Side-chain replacements in a nanobody against a Burkholderia RNA-binding protein

The target is an RNA-binding protein from an unclassified Burkholderia, or possibly one domain of it: MLLLQPVEDTVSDEDIQGFLSRYGFPPFVSIERMAGAGIRPAVLLGFHDLQPEALRTLQARIHHVFWNGHTIDAITVQHAWLSDYRDALS

The starting nanobody, numbered sequentially along its chain, is: EVQLVESGGGLVQTGGSLRLSCTASGSISSFDAMGWYRQVPGTQYELVAGIRSNGRTYYEDSVKGRFTISRDNAKNTLYLQMNSLKPEDTGMYYCAGKLRGSRYSSWGQGTQVTVSS

Folding the sequences together gives this model.
């Protein structure tokens, strides 16, 4: 998964997709919007069948790019997130 | 929407304990999942512990046996009991929650935990 920050809530899914496609990303298949008093607004994006090394290469193209009024931090997510946490019925 | 407010952070010596609290402006029983993240400046956010609506818990390997996540629906509060604290537990701790079926996660303001050697 890819974390982008800051991305304001007013930025549409389509705007994010357009930005990423200009840098060679495939379409994202999931989005979680992160907001709150102590964090800059962010998005967590999921991709179908994108290899980790390919994602890291693409991430490097956009990290620190100035877009939509902000310098974007792009981070590949290697840790568990609540959205990825699977309930086990054992 | 739903606001989360953390408290209970502070400065503690190695081996000490802290209990973090997270109070929600709405009912926490409606969250599909809640959890605690931590961040050391210059690093990624790390999910330390999580709890699902069915009571299933998650702990990061480095905190298993030392930290306990729990919630009190009557008080609308999520807790993190942190025991046997180490300097590497130092960071800003954020409470976060997701409503079932939501594309949003809500995060609190954070509470600083500093563990001195």
């Amino acid at each position: 998964m890819l974390l982008l920050q800051p991305v304001e809530d007013t930025v549409s899914d389509e705007d994010i997709q357009g930005f990423l496609s200009r840098y060679g990303f495939p379409p994202f298949v999931s989005i979680e919007r992160m907001a709150g008093a102590g964090i800059r607004p962010a998005v967590l994006l999921g991709f179908h069948d994108l290899q980790p090394e390919a994602l890291r290469t693409l991430q490097a193209r956009i990290h620190h790019v100035f877009w939509n009024g902000h310098t974007i931090d792009a981070i590949t997510v290697q840790h568990a997130w609540l959205s990825d946490y699977r309930d086990a019925l054992s | 929407e739903v606001q989360l407010v953390e408290s209970g952070g502070g400065l503690v010596q190695t081996g000490g304990s802290l209990r973090l609290s997270c109070t929600a402006s709405g009912s926490i029983s409606s969250f599909d999942a809640m959890g605690w993240y931590r961040q050391v400046p210059g690093t990624q956010y790390e999910l330390v512990a999580g709890i699902r609506s069915n009571g299933r818990t998650y702990y990061e390997d480095s905190v298993k046996g030392r930290f306990t996540i729990s919630r009190d629906n009557a008080k609308n509060t999520l807790y993190l009991q942190m025991n046997s604290l180490k300097p590497e537990d130092t960071g800003m701790y954020y409470c976060a929650g997701k409503l079932r079926g939501s594309r949003y996660s809500s995060w609190g303001q954070g509470t600083q935990v500093t563990v001195s050697s």

Every structure and every effect on binding described here is predicted by computer, and none is measured.

We begin with a nanobody mutant carrying asparagine in place of Thr57 and arginine in place of Tyr104. It comes out ahead in the prediction and becomes the running best, on which we build. Position 57 makes no lasting contact either way. In CDR3, the tyrosine's hydrogen bond to target Asp9 becomes a salt bridge, although its contact with target Arg33 goes. Charge pairing is a plausible cause, but this mutant cannot separate the two replacements.

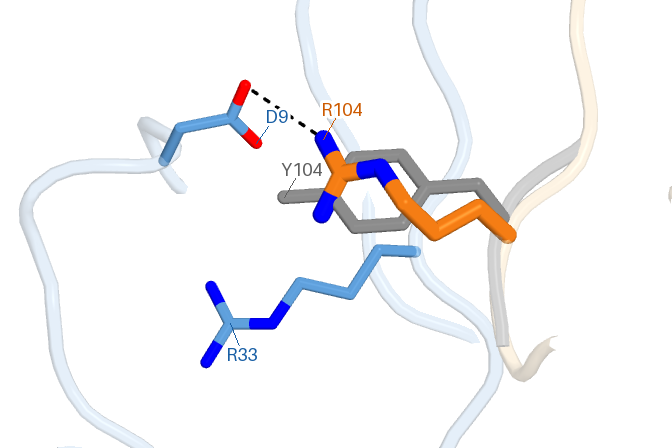
Arginine in place of Tyr104 beside target Asp9 and Arg33, with the old side chain gray, the new one orange and target residues blue. These views use one predicted model apiece and draw its polar contacts as dashes; the description keeps to bonds found in a majority of the models.

Next comes tyrosine in place of Ser106, which is computed to be unfavorable and is set aside. Both side chains only graze target Ala35, so the ring adds bulk without finding a partner. Elsewhere, binder Lys98 loses contact with target Glu32.

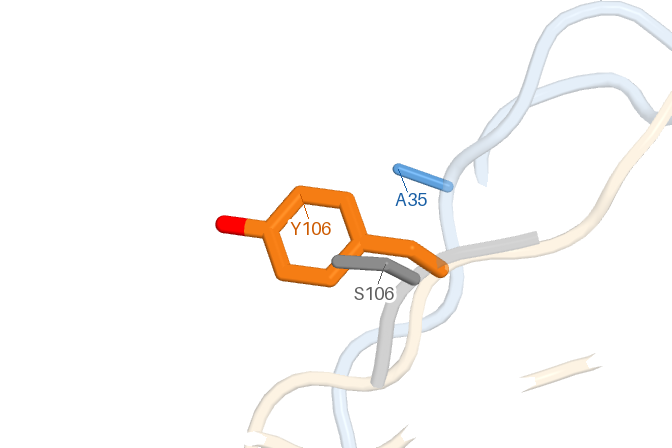
Tyrosine in place of Ser106, near target Ala35.

In CDR2, methionine in place of Tyr58 is predicted to weaken binding greatly, so tyrosine stays. Its ring rests against target Ala80 and Tyr85, whereas the mutant cannot be placed reliably on the target. A flexible chain may be a poor substitute for a flat, rigid surface.

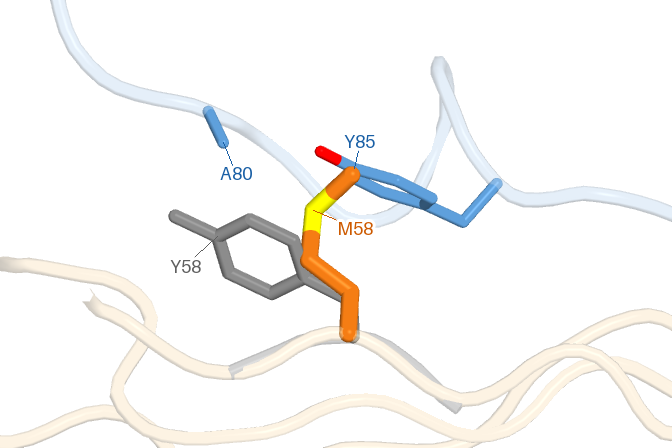
Methionine in place of Tyr58, overlaid on the earlier pose with target Ala80 and Tyr85.

Now take serine in place of Asp32 together with tyrosine in place of Arg52. The pair is computed to be favorable, and both are carried forward. Position 32 gives up its contact with target Arg86. Position 52 trades packing and a backbone hydrogen bond at target Tyr85 for contact with target Leu82 and Asp87. Covering the hydrophobic leucine with a ring may help, though either replacement could be responsible.

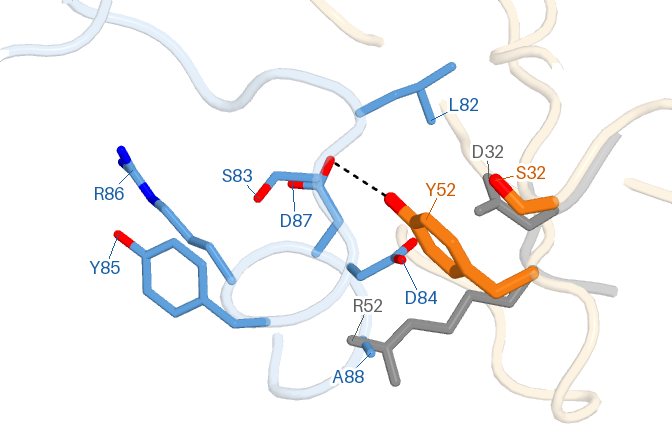
Tyrosine in place of Arg52 and serine in place of Asp32, along target Leu82 through Ala88.

With leucine in place of Tyr52, the design falls far behind in the prediction, and we keep tyrosine. Leucine meets target Tyr85 but lets go of Leu82 and Asp87, which suggests that it lacks the reach or shape for this site.

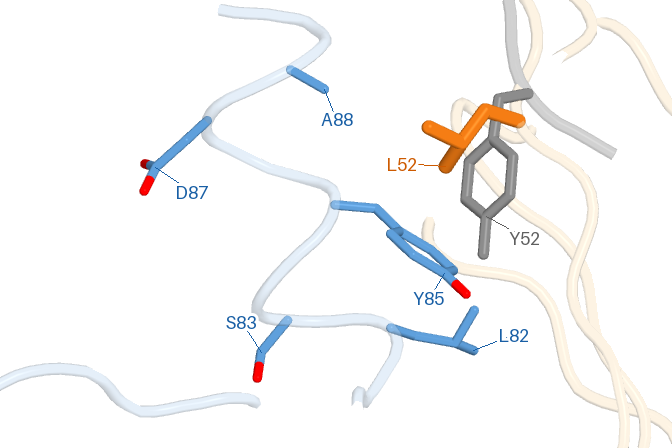
Leucine in place of Tyr52, with target Leu82, Tyr85 and Asp87.

The next mutant has leucine in place of Ala33 and lysine in place of Tyr58. Predicted binding is much weaker, and neither is kept. Leucine presses against target Trp81 and Leu82, where alanine only brushes the latter, and lysine exchanges contact with target Ala80 for a salbridge-forming approach to Asp87. But binder Gln44 loses its hydrogen bonds to the target backbone at Thr76 and Gln78, and binder Tyr52 leaves target Leu82. The local gains appear to cost too much elsewhere.

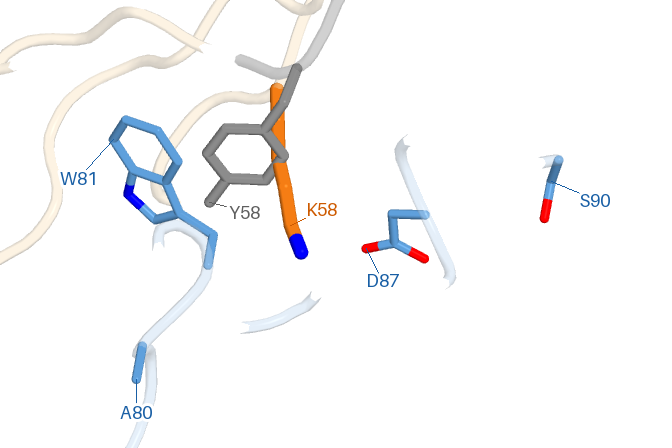
Lysine in place of Tyr58, with target Ala80, Trp81 and Asp87.

Tryptophan in place of Tyr58 is predicted to strengthen binding and joins the running best. Either ring lies against target Ala80, and binder Tyr52 actually loses contact with target Asp87, so the contacts do not explain the gain. Perhaps the broader ring covers the same spot more fully.

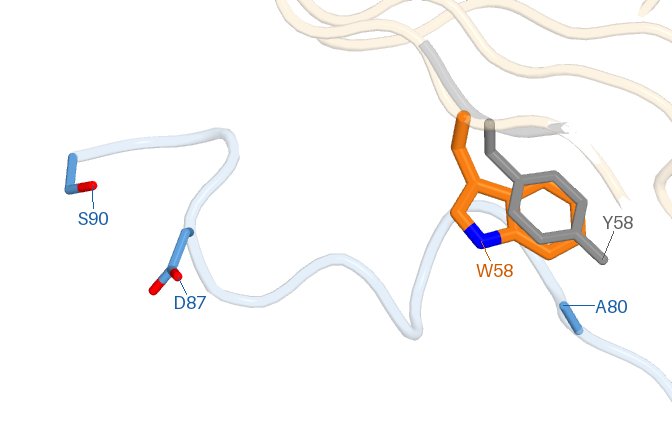
Tryptophan in place of Tyr58, with target Ala80, Asp87 and Ser90.

In CDR1, aspartate in place of Ser32 and threonine in place of Gly35 are together computed to be strongly unfavorable, and both are dropped. Serine has no stable target contact and glycine just reaches target Leu82, while the mutant has no dependable binding arrangement. Earlier designs accommodate aspartate, so crowding at position 35 is a reasonable but unproven suspicion.

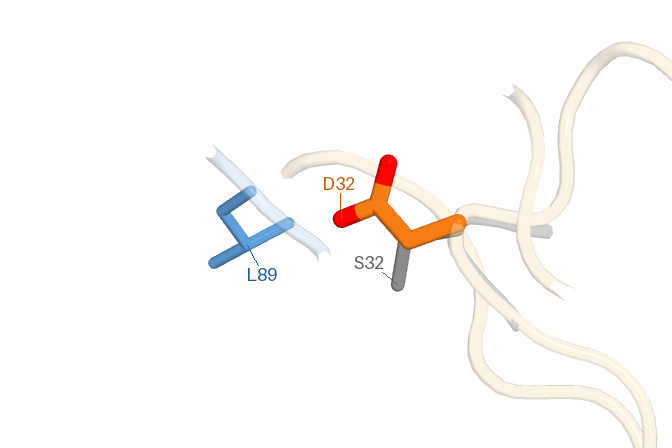
Aspartate in place of Ser32, overlaid on the earlier pose with target Leu89.

Another mutant combines tyrosine in place of Gly35 with leucine in place of Ser105. It comes out far behind in the prediction and is discarded. Binder Ser105 hydrogen-bonds to target Glu32, and its backbone pairs with that of target Arg33 and Ala35. With both small residues enlarged, no convincing complex emerges, and either could be the cause.

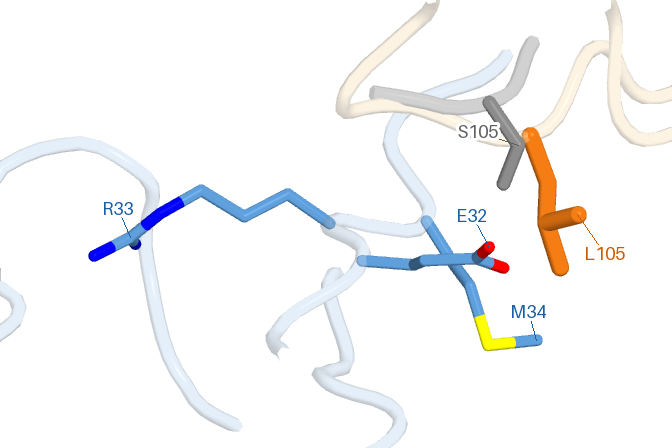
Leucine in place of Ser105, with target Glu32, Arg33 and Met34.

Phenylalanine in place of Tyr52, along with tyrosine in place of Arg56, is predicted to weaken binding sharply. The running best stands. There, Tyr52 lies against target Leu82, Tyr85 and Ala88, and binder Arg56 has no regular partner. The mutant's placement is too uncertain to tell us whether the missing hydroxyl or the added ring matters.

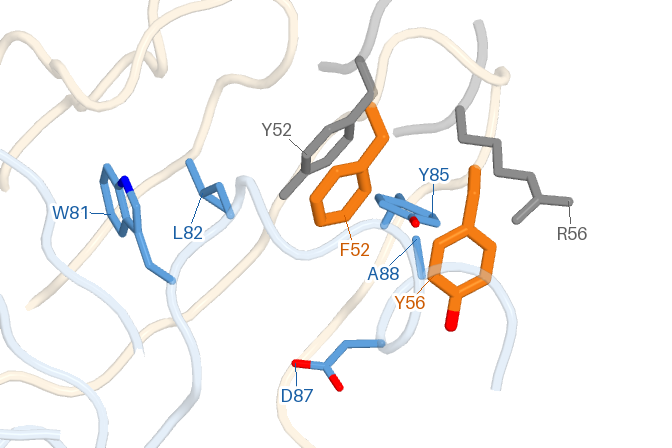
Phenylalanine in place of Tyr52 and tyrosine in place of Arg56, with target Leu82, Tyr85 and Ala88.

What about tyrosine in place of Arg104? This return to the starting residue is computed to be highly unfavorable, so arginine stays. Arginine forms a salt bridge with target Asp9 and lies along target Arg33, whereas the mutant finds no reliable fit. Because this replacement comes alone, it supports a role for arginine in the first mutant's gain.

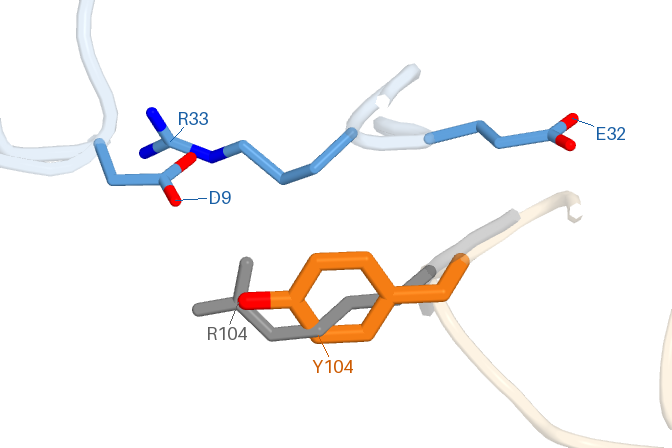
Tyrosine in place of Arg104, with target Asp9, Glu32 and Arg33.

Isoleucine in place of Ser105 lands far behind in the prediction and is not kept. Backbone pairing with target Arg33 and Ala35 survives, and isoleucine reaches target Met34, but the hydrogen bond to target Glu32 disappears. Binder Tyr94 and Lys98 also lose contact with target Ile39 and Leu82, respectively. A small polar side chain seems better suited beside the glutamate.

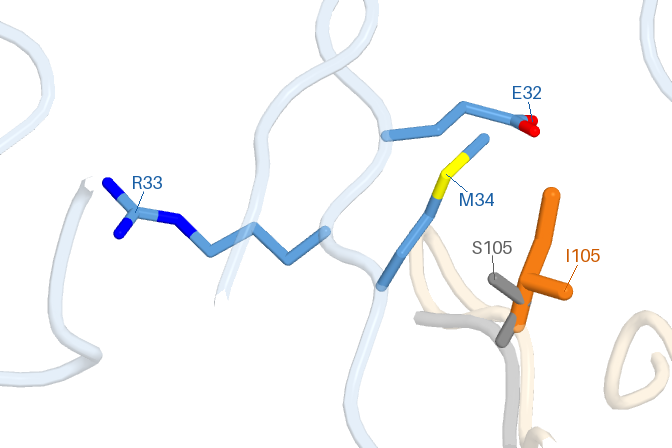
Isoleucine in place of Ser105, with target Glu32, Arg33 and Met34.

We turn to tyrosine in place of Ala33 with valine in place of Ser53. Computed binding is far weaker, and both are left out. Alanine lightly touches target Leu82, serine has no consistent contact, and the mutant cannot be positioned with confidence. Space at position 33 may be limited, although neither enlargement there comes alone.

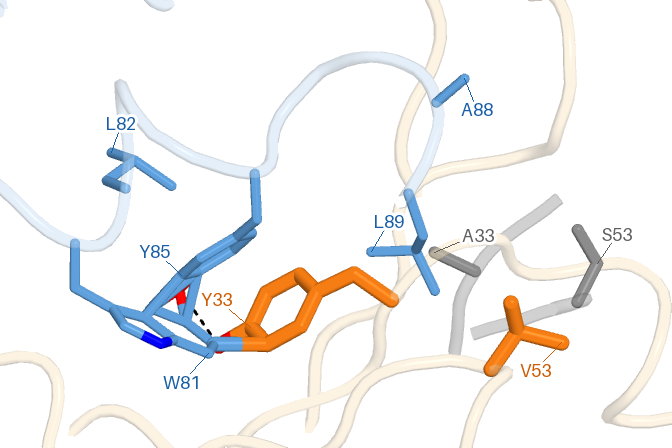
Tyrosine in place of Ala33 and valine in place of Ser53, with target Trp81, Leu82 and Tyr85.

Tyrosine in place of Trp58, paired with glutamine in place of Arg104, is computed to be unfavorable, leaving the running best unchanged. Tyrosine keeps the contact with target Ala80 and adds target Tyr85. Neutral glutamine loses the salt bridge to target Asp9 and only skims target Arg33. Both replacements may contribute.

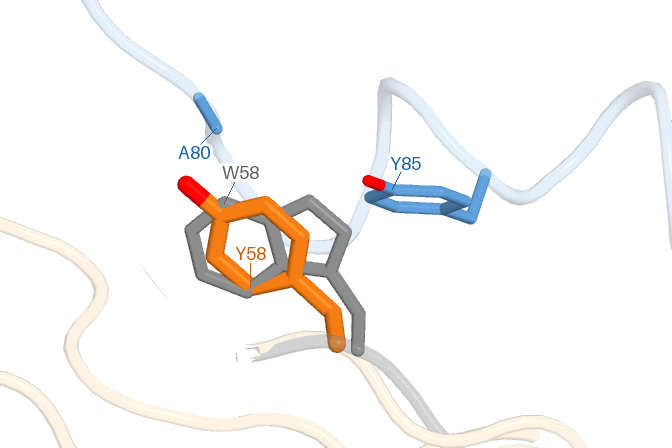
Tyrosine in place of Trp58, with target Ala80 and Tyr85.

Isoleucine in place of Arg56 is predicted to weaken binding greatly and is dropped. Neither side chain holds a steady contact with the target, so direct contacts offer no explanation. Binder Gln44 does lose its hydrogen bond to the backbone of target Gln78, hinting at an indirect effect.

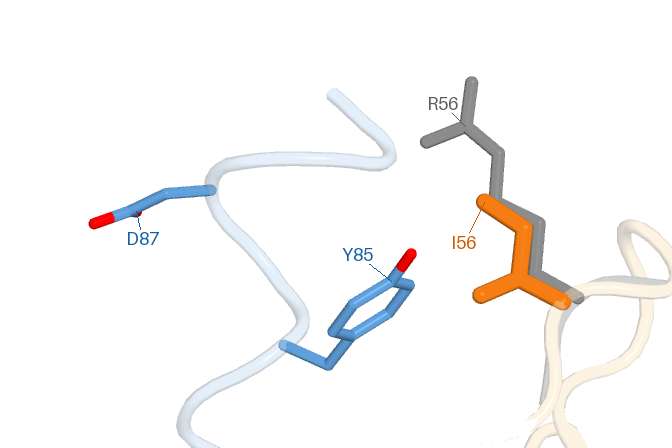
Isoleucine in place of Arg56, with target Tyr85 and Asp87.

Now consider leucine in place of binder Met34 and tyrosine in place of Arg103. The prediction puts this mutant far behind, and neither is retained. Position 34 stays at the margin of the interface. Position 103 keeps its backbone bond to target Arg33 but loses the salt bridge to target Asp13 and the packing against Ile31. The nanobody shifts, and its Gln44 releases target Ile75, Thr76 and Gln78. The lost charge pair may matter most, but it is not tested alone.

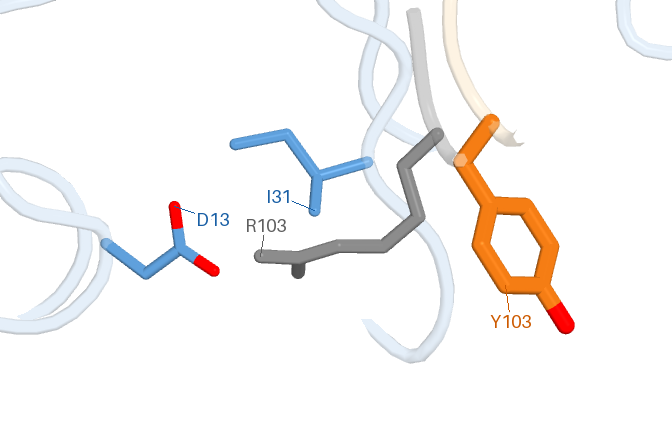
Tyrosine in place of Arg103, with target Asp13 and Ile31.

Phenylalanine in place of Arg104 is computed to be very unfavorable, so we keep arginine. The ring contacts target Arg33 and Ala35 but cannot pair with Asp9. Extra packing apparently does not make up for the salt bridge.

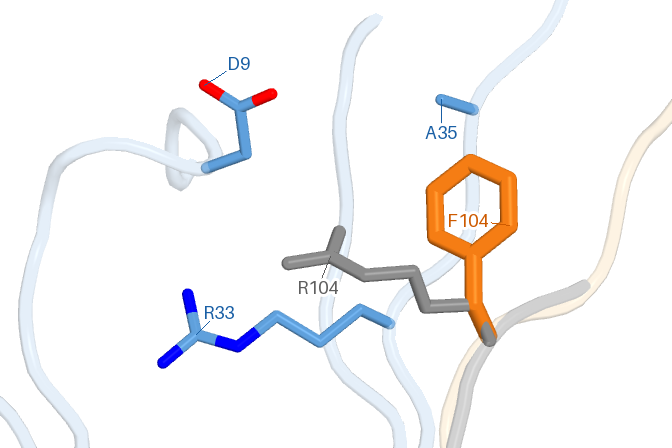
Phenylalanine in place of Arg104, with target Asp9, Arg33 and Ala35.

Glutamine in place of Arg56, with aspartate in place of Arg104, comes out far behind in the prediction and is set aside. Glutamine gains a contact with target Leu89. Aspartate loses the salt bridge, scarcely reaches target Arg33, and may be repelled by target Asp9. Since losing either arginine alone is costly, both replacements could contribute.

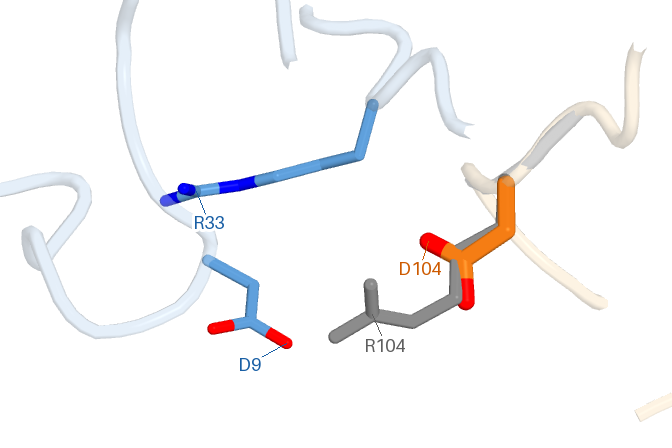
Aspartate in place of Arg104, with target Asp9 and Arg33.

The best design overall therefore carries Ser32, Tyr52, Asn57, Trp58 and Arg104. It comes out far ahead of the start in the prediction, with moderate confidence in its modelled interface. Its sequence is: EVQLVESGGGLVQTGGSLRLSCTASGSISSFSAMGWYRQVPGTQYELVAGIYSNGRNWYEDSVKGRFTISRDNAKNTLYLQMNSLKPEDTGMYYCAGKLRGSRRSSWGQGTQVTVSS

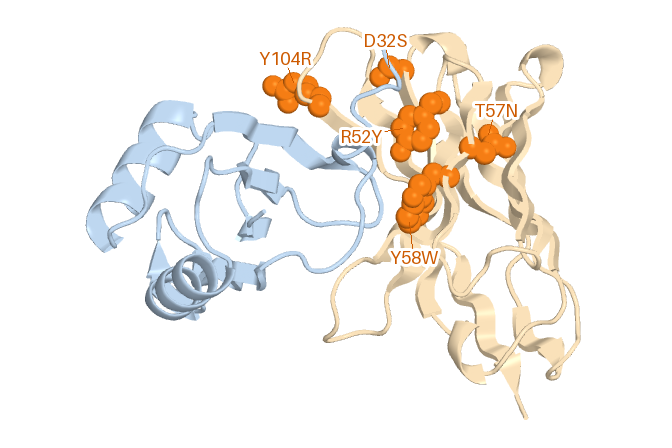
The final complex, with the target pale blue, the binder pale orange and side chains that differ from the start as orange spheres.

So what does this target want? In CDR3, the predictions favor arginine at 104 facing target Asp9, probably arginine at 103 facing target Asp13, and a small hydrogen-bonding serine at 105 beside target Glu32. In CDR2 they favor aromatic side chains, with tyrosine at 52 against target Leu82, Tyr85 and Ala88, and tryptophan at 58 over target Ala80.

The framework carries much of the remaining modelled interface, although no mutant tests it. Binder Tyr37, Tyr45, Leu47 and Trp107 gather around target Trp81, while binder Gln44, Trp107 and Gly108 hydrogen-bond to the target backbone.

The predictions argue against neutral or acidic residues at binder position 104, bulky hydrophobic ones at 105, a ring at 106, and giving up the rings at 52 and 58. Less directly, they discourage enlarging binder Ala33 or Gly35. They also favor keeping Arg56, a reminder that a binder residue without a steady contact is not necessarily free to change.